# Nanobody variants against bacterial serine acetyltransferase

The target is serine acetyltransferase, a bacterial enzyme of cysteine biosynthesis. The site consists mostly of loops, bordered by helices bearing arginines.

Target sequence: MVFKRFNEDIDAFMARDPAARSRIEIVLCYPGFQAIVVFRVARFLWRRRMFLLARMVSHLGRLATGIEIHPGATVGRRLVIDHGTGVVIGETAEIGNDVTLYQGVTLGGISPSVDSRAQVAVKRHPTLQAGVIIGSGAQILGPIVIGEGARVGANSVVTRDVAAGVTAVGIPAHVVAPRDRDVVERFSAYGTLAGGCPDPMQATIDVLTAQVMALTQRLDAMQARTDGRSDPASPPSDGTDGGAETHIEGAKQADGEGLRH

Starting nanobody: QVQLQESGGGLVQAGGSLRLSCAASRSIDDFHFMNWYRQPPGMQRELVATITRDDRTNYADSVKGRFTISRDRARNTVYLQMNSLKPEDTGVYYCNAKEFDDDLGDFDDYWGQGTQVTVSS

A model of the two together, with the target as the first chain:
């Protein structure tokens, strides 16, 4: 069982990092894999109630890899910690199978500062369901649930639950709105590289750009209703430019022309 | 071994309500997650609702506000209350339980056989 689990974790790193060239490279050169191996040893000691020794092993792993995984955490199979430096995983965190974490991610708690006497064994850290991907530097804080297959954008601060399959971005993090999701999915159909996931930040930018355009149109309509444009002195007709056609690139290209990203 | 048995599916008109039940052969306190999935006709199975061991819930956006997951520990049963049903909610609904095996460091899945829910317009 130990060798099968070891091999499954190596296989997960091989599958999710296209730069990985060999299984021995994963073992010797990937601090994310090394931290997971150390955590499994520390977790074994923790289960044997050897709490100090488990914490010492975990601390040595932190020193060697820059990755802190508390031995009290519940960690499923095929966790991939990509790059990994600065990842912190708290004591009551729960991580489902097939999760991916990037560097600088925090699965942190909130302090129950008002009533410590009732807080024995309290769930304080996040729960990540299966297949969740957490972008670099994201802060996932408190006993919240990140639903199956959800994605959290880089450098986001997440303090509320994230529904399954959705993307949350920003500080504080918010879910991509249904209209925003429609833009993201259409962009993914046309502009996502083969085999890649959409970039959540670019998707957010696209949604905001669309909202700014819509608000600008509404402002123009409101200004047209004021008498600030009543009776423009009829400008001379220029009559000579009837042959030049210019497609409105944004609207027509969004409908079917190739936009590249 | 764990057995999950769904019940409560059926035909209902749009706007109606159903309550699905999932009876477990073992204490539901043993599972880290109890879930409802659905598979619409011709589509992939998707997560609908989750309840954790500490009674936190999570829902798919398409059902949030309309569906409620709950459990009765005395009866070892998890429920999905489905209100304001739409034709898009049609599909086979599966109960799922996930148990952490600390020796393997893995979440084991247990599945029911599914119950058909059909929402007519």
């Amino acid at each position: 069982m130990v060798f099968k689990r070891f091999n499954e974790d190596i296989d997960a790193f091989m599958a999710r990092d296209p730069a990985a060239r060999s299984r021995i490279e994963i073992v010797l050169c990937y601090p994310g894999f090394q931290a997971i191996v150390v955590f499994r040893v520390a977790r074994f000691l923790w289960r044997r109630r050897m709490f100090l020794l488990a914490r010492m092993v975990s601390h040595l792993g932190r020193l060697a890899t820059g990755i802190e995984i508390h031995p009290g955490a519940t960690v499923g199979r095929r966790l991939v910690i990509d790059h990994g430096t600065g990842v912190v995983i708290g004591e009551t965190a729960e991580i489902g199978n097939d999760v991916t974490l990037y560097q600088g991610v925090t699965l942190g708690g909130i302090s129950p500062s008002v009533d410590s006497r009732a807080q024995v064994a309290v769930k304080r850290h996040p729960t990540l369901q299966a297949g969740v991907i957490i972008g670099s530097g994201a802060q996932i804080l408190g006993p919240i649930v990140i639903g199956e297959g959800a994605r959290v954008g880089a450098n986001s601060v997440v303090t509320r639950d994230v529904a399954a399959g959705v993307t949350a971005v920003g500080i504080p993090a918010h879910v991509v709105a249904p209209r925003d999701r429609d833009v993201v999915e259409r962009f993914s159909a046309y502009g996502t590289l083969a085999g890649g996931c959409p970039d959540p930040m670019q998707a957010t930018i696209d949604v905001l750009t669309a909202q700014v355009m819509a608000l600008t149109q509404r402002l123009d309509a409101m200004q047209a209703r004021t008498d600030g444009r009543s009776d423009p002195a009829s400008p001379p007709s220029d009559g000579t430019d009837g042959g030049a056609e210019t497609h409105i690139e944004g609207a027509k290209q969004a409908d079917g022309e190739g936009l590249r990203h | 071994q764990v057995q999950l048995q769904e019940s409560g599916g059926g035909l209902v008109q749009a706007g109606g309500s159903l309550r699905l039940s999932c009876a477990a052969s073992r204490s539901i306190d043993d599972f880290h997650f109890m879930n409802w999935y659905r598979q619409p006709p011709g589509m992939q199975r998707e997560l609908v609702a989750t309840i954790t061991r500490d009674d936190r819930t999570n829902y798919a956006d398409s059902v949030k506000g309309r569906f409620t997951i709950s459990r009765d520990r005395a009866r070892n049963t998890v429920y999905l209350q489905m209100n304001s049903l739409k034709p898009e909610d049609t599909g086979v609904y599966y109960c799922n339980a996930k148990e952490f095996d600390d020796d393997l460091g893995d979440f084991d899945d247990y599945w029911g056989q599914g119950t058909q829910v059909t929402v007519s317009s």

Numbering runs sequentially along each chain and follows no antibody scheme. All structures and binding effects here are computed, and only experiments could confirm them. Mutations are always in the nanobody, and each variant is compared with the reference, the best design so far.

## CDR3 and its neighbours at the arginine-rich edge

The first variant is D102E. In CDR3, D102 forms salt bridges with target R43 and R47. Predicted binding is stronger, and this variant becomes the reference. E102 keeps the same partners, while nanobody D54 gains contact with target K123, and contacts with target V145 and M1 are lost. Glutamate's extra methylene may let it reach the arginines more comfortably.

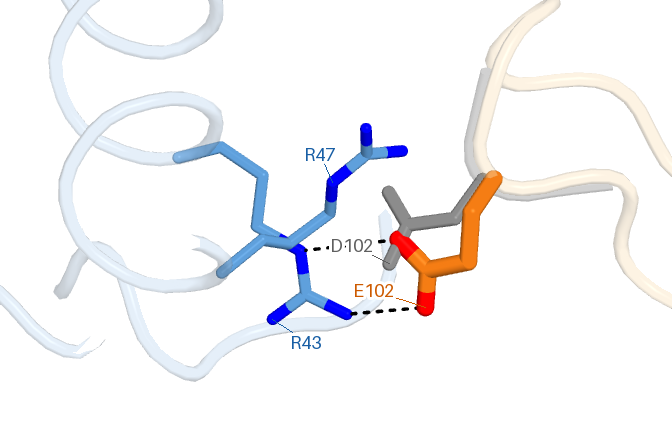
D102E beside target R43 and R47, with the old side chain gray, the new one orange and target residues blue. These views use one predicted model apiece and draw its polar contacts as dashes; the text goes by what most predictions agree on, which may be fewer bonds.

Next come D54N, D103G, L104Y and G105V. D54 in CDR2 touches target K123, and D103 pairs with target R47. The backbone of residues 103–105 hydrogen-bonds to target R5 and R77. Predicted affinity is far lower, and the variant cannot be placed reliably. Lost negative charge or an altered loop shape could be responsible.

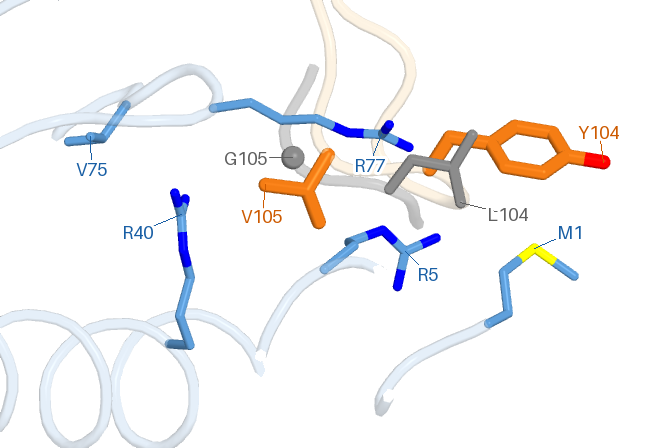
G105V and L104Y with target M1, R5, R40, V75 and R77.

Another variant combines H32N, R56F, E102Q and D103Y. H32 in CDR1 grazes target T74 and E94, and R56 in CDR2 hydrogen-bonds to the backbone of target P143. E102 and D103 both pair with target R47. This is a much poorer predicted binder, with no dependable binding geometry. Removing both acids beside the arginines is a plausible cause, though neither mutation is tested alone.

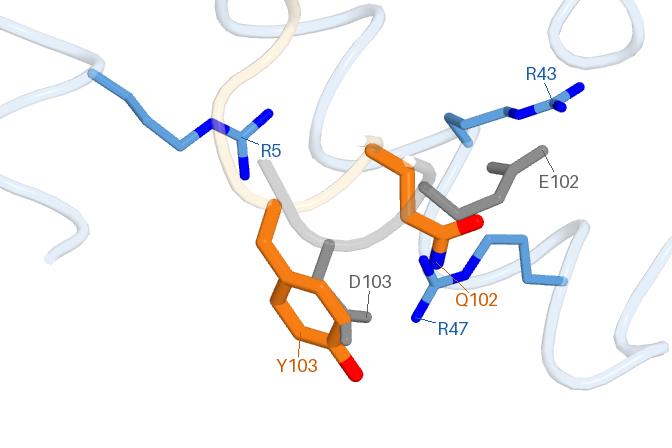
D103Y and E102Q with target R5, R43 and R47, the variant superimposed on the reference pose.

F33L, L104W, G105V and F107Y follow. F33 in CDR1 rests against target T127, and the backbone at 104–105 binds target R5 and R77. F107 lies across target T74, G76, G96 and N97. Predicted binding is far weaker, and the complex is too uncertain to read contacts from. The added bulk in CDR3 may be hard to accommodate.

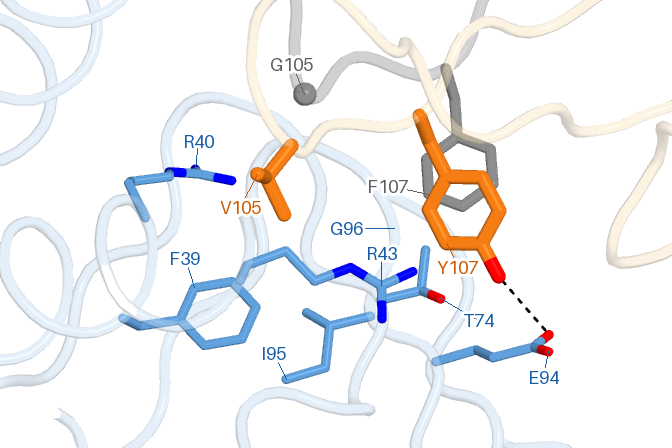
F107Y and G105V with target F39, R40, R43, T74, E94, I95 and G96.

The next set is N58S, F100T, D103I and L104I. N58 in CDR2 hydrogen-bonds to the backbone of target V145 and V162, and F100 covers target T74 and V75. D103 and L104 engage target R5, R47 and R77. The variant is expected to be a much weaker binder, and its placement is unresolved. It gives up an amide, a ring and a charge together, so the loss may be shared.

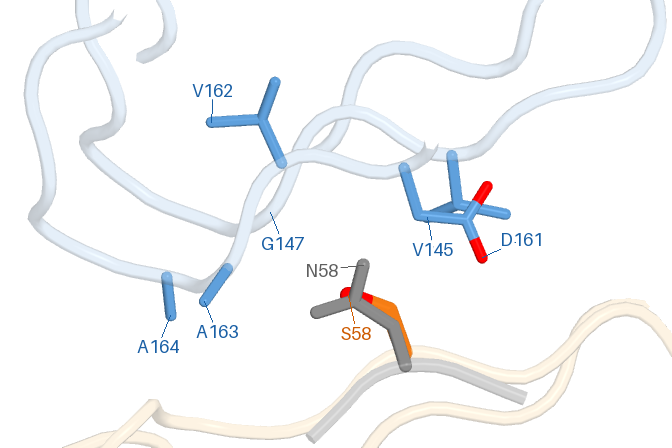
N58S with target V145, G147 and D161 through A164.

F33R, Y59F, E102D and D106E are then tried together. F33 touches target T127, Y59 brushes target A163, and E102 bridges target R43 and R47. D106 contacts target R77 and hydrogen-bonds to target N97. Predicted affinity drops sharply. R33 gains a salt bridge with target E94, but D102 loses the one with R47. E106 gives up the N97 bond and approaches the like charge of target E8. These losses probably outweigh the new ion pair.

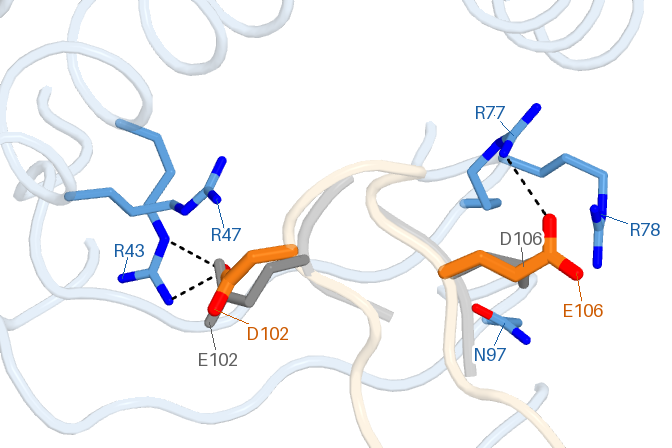
D106E and E102D with target R43, R47, R77, R78 and N97.

N35L, K98E, F100Y and E102Y form the next variant. N35 and K98 only skim target Q129 and E148, respectively. F100 sits against target T74 and V75, and E102 holds target R43 and R47. The result is a far poorer predicted binder without a trustworthy pose. Tyrosine cannot replace the salt bridges at 102, and E98 might repel target E148, but the causes cannot be separated.

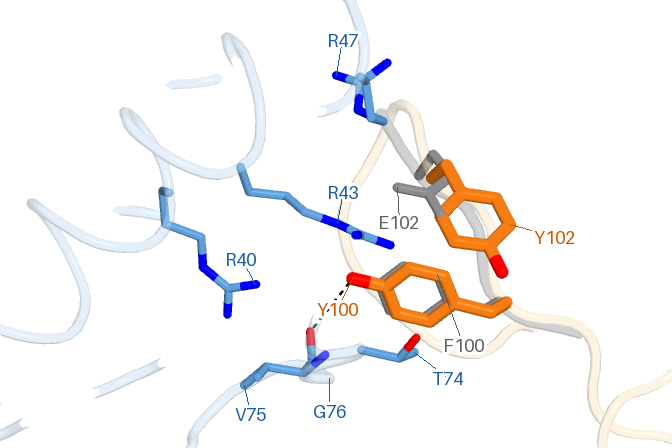
F100Y and E102Y with target R40, R43, R47, T74, V75 and G76.

Another combination is F33Y, T52N, D106E and F107P. F33 meets target T127, and T52 lightly touches target V145. D106 and F107 both hydrogen-bond to target N97, F107 through its backbone. Predicted binding is much weaker, and the nanobody shifts position. Y33 reaches the backbone of target A130, and new salt bridges form with target D161 and E148. However, both N97 bonds disappear and P107 only grazes target R77. Proline has neither an aromatic ring nor a backbone NH, which may loosen this part of CDR3.

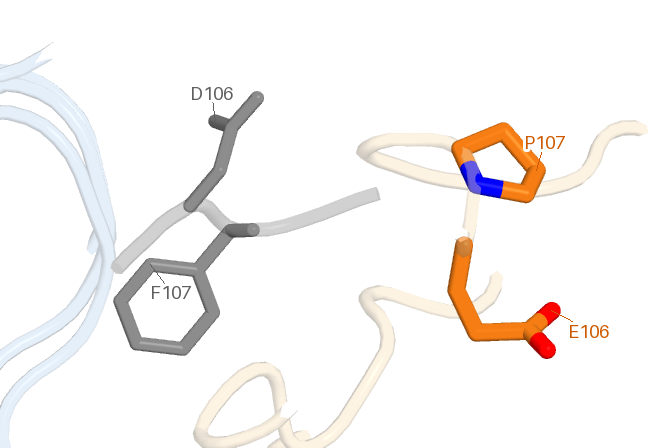
F107P and D106E, with the reference superimposed on the variant's pose.

## CDR1 and CDR2 along the target loops

F33W is made alone, at the ring that contacts target T127. Predicted affinity is higher, and the mutation joins D102E in the reference. W33 spreads across target G96, T127 and Q129 and hydrogen-bonds to target E94. The larger indole likely covers this surface more fully, and it offers an NH that phenylalanine lacks.

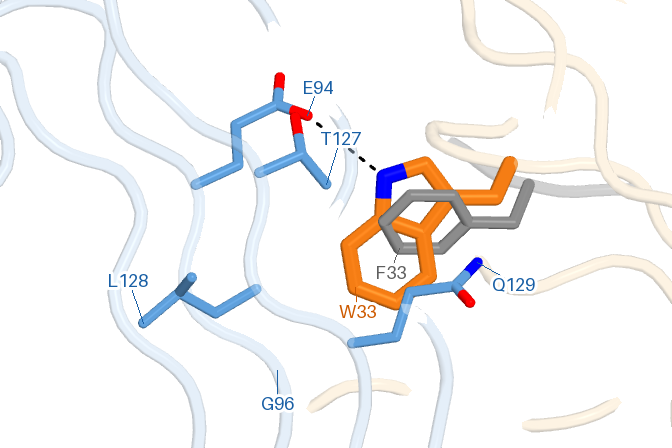
F33W with target E94, G96, T127, L128 and Q129.

Y59T changes a CDR2 residue in marginal contact with target A163. Predicted binding is essentially unchanged, so the reference keeps Y59. T59 is just as peripheral. Nanobody H32 gains contact with target E94 while W33 loses its hydrogen bond there, suggesting that this bond alone is not decisive.

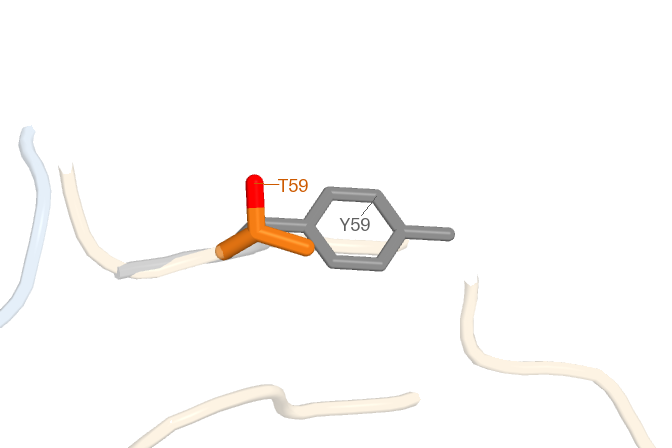
Y59T in the nanobody's CDR2.

## CDR3 and nearby loops around target T74 and V75

F100K replaces the ring lying against target T74 and V75. This variant is expected to be a far weaker binder. K100 still touches both and adds a hydrogen bond to the V75 backbone, while W33 loses its bond to target E94. The lysine's positive charge sits near target R40 and R43, so repulsion and the loss of the ring are the likely costs.

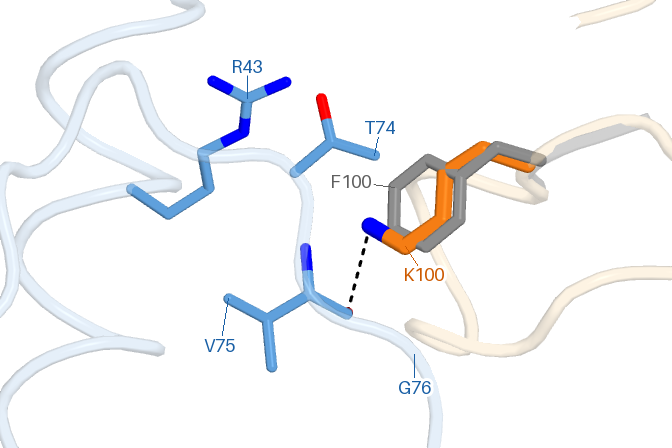
F100K with target R43, T74, V75 and G76.

T52S, D54E, G105V and F107M come together. T52 is at the fringe of target V145, and D54 touches target K123. G105 makes a backbone hydrogen bond with target R77, and F107 covers target T74, G76, G96 and N97. Predicted affinity is much lower, and no convincing complex emerges. Every variant containing G105V fares this way, hinting that a branched hydrophobic residue suits this spot poorly, although it is never tested alone.

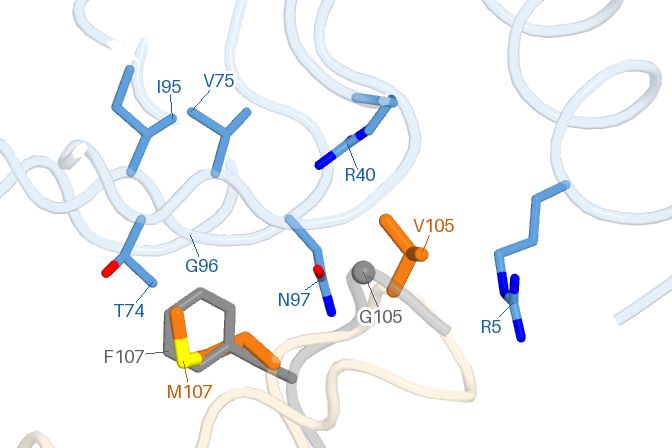
F107M and G105V with target R5, R40, T74, V75, I95, G96 and N97.

H32Y, D54S, G105E and F107W are next. H32 sits loosely by target T74 and E94, and D54 contacts target K123. G105 again starts bonded to target R77, with F107 over the stretches around target T74 and N97. The variant is a better predicted binder, and all four mutations enter the reference.

E105 forms salt bridges with target R5, R40 and R77. W107 lies against target T74, I95, G96 and N97 and hydrogen-bonds to the I95 backbone. Y32 settles against target T74 and E94, while S54 largely withdraws from K123. Charge pairing and broader aromatic contact plausibly both help, but no single mutation can be credited.

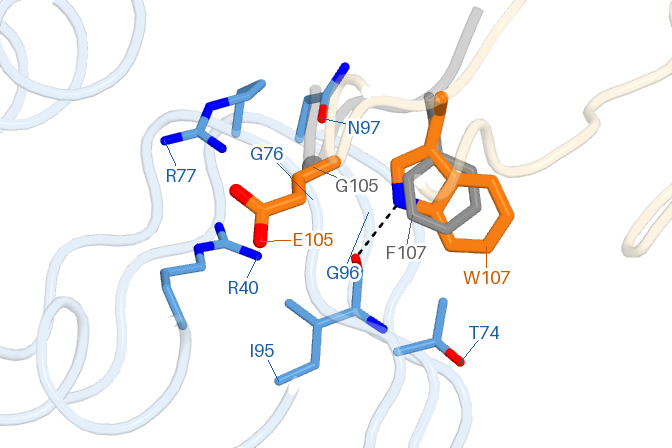
F107W and G105E with target R40, T74, G76, R77, I95, G96 and N97.

## CDR2 at target V145 and V162

N58D alters the amide that rests against target V145 and hydrogen-bonds to the backbone of target V162. Predicted binding is far weaker. D58 only brushes target V162 and A163, and nanobody W33, Y37 and T50 lose interactions with target E94, E148 and Q129, respectively. Aspartate cannot donate a hydrogen bond to a backbone carbonyl, and its charge may be unwelcome near target D161.

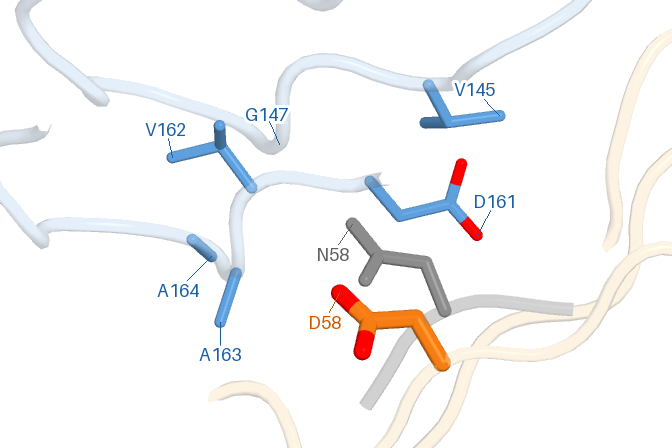
N58D with target V145, G147 and D161 through A164.

N58S, now on its own, changes the same contacts with target V145 and V162. Predicted affinity is lower, and the reference keeps N58. S58 still touches V145 but loses the V162 bond, and contacts made by nanobody W33, Y37 and R56 also change. Serine is probably too short to reach the backbone, while its neutrality may explain why it costs less than aspartate.

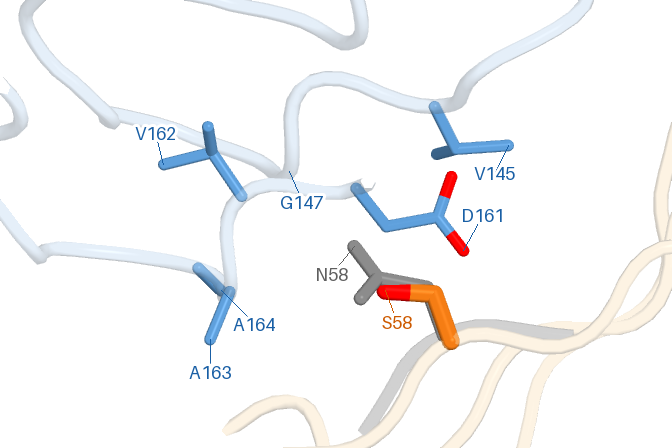
N58S with target V145, G147, D161, V162, A163 and A164.

## What the target wants from a binder

The best design carries H32Y, F33W, D54S, D102E, G105E and F107W. It is a far better predicted binder than the starting nanobody, with a confidently modelled interface.

Final nanobody: QVQLQESGGGLVQAGGSLRLSCAASRSIDDFYWMNWYRQPPGMQRELVATITRSDRTNYADSVKGRFTISRDRARNTVYLQMNSLKPEDTGVYYCNAKEFDEDLEDWDDYWGQGTQVTVSS

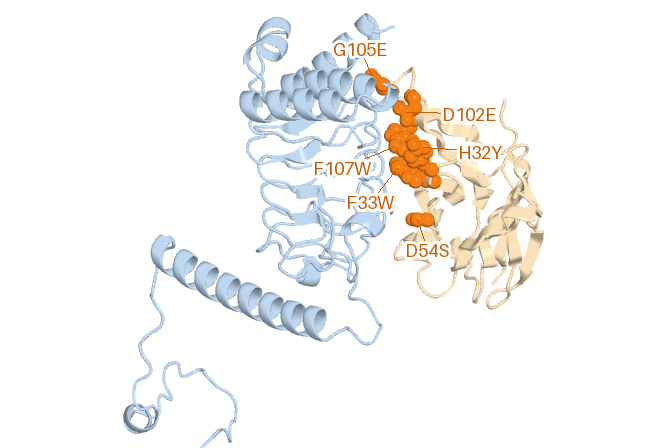
The final complex, with the target pale blue, the nanobody pale orange and side chains that differ from the start as orange spheres.

The predictions favor an acidic CDR3 facing the target's arginines: glutamate at 102 for R43 and R47, and glutamate at 105 for R5, R40 and R77. D106 holds target N97. Aromatic residues suit the neighbouring loops, with W33 over target T127 and Q129, F100 against target T74 and V75, and Y32 and W107 around target T74 and E94–N97. Support for Y32, E105 and W107 comes only as a group.

Position 58 favors asparagine's neutral amide for the target V162 backbone. Nanobody Y37, T50 and R56 complete the interface at target E148, Q129 and D161, respectively, while position 59 tolerates a smaller residue.

The clearest things to avoid are positive charge at 100 and an acid or a shorter side chain at 58. With less certainty, the predictions also disfavor removing the CDR3 acids, lengthening D106, placing valine at 105 or giving up the aromatic ring at 107.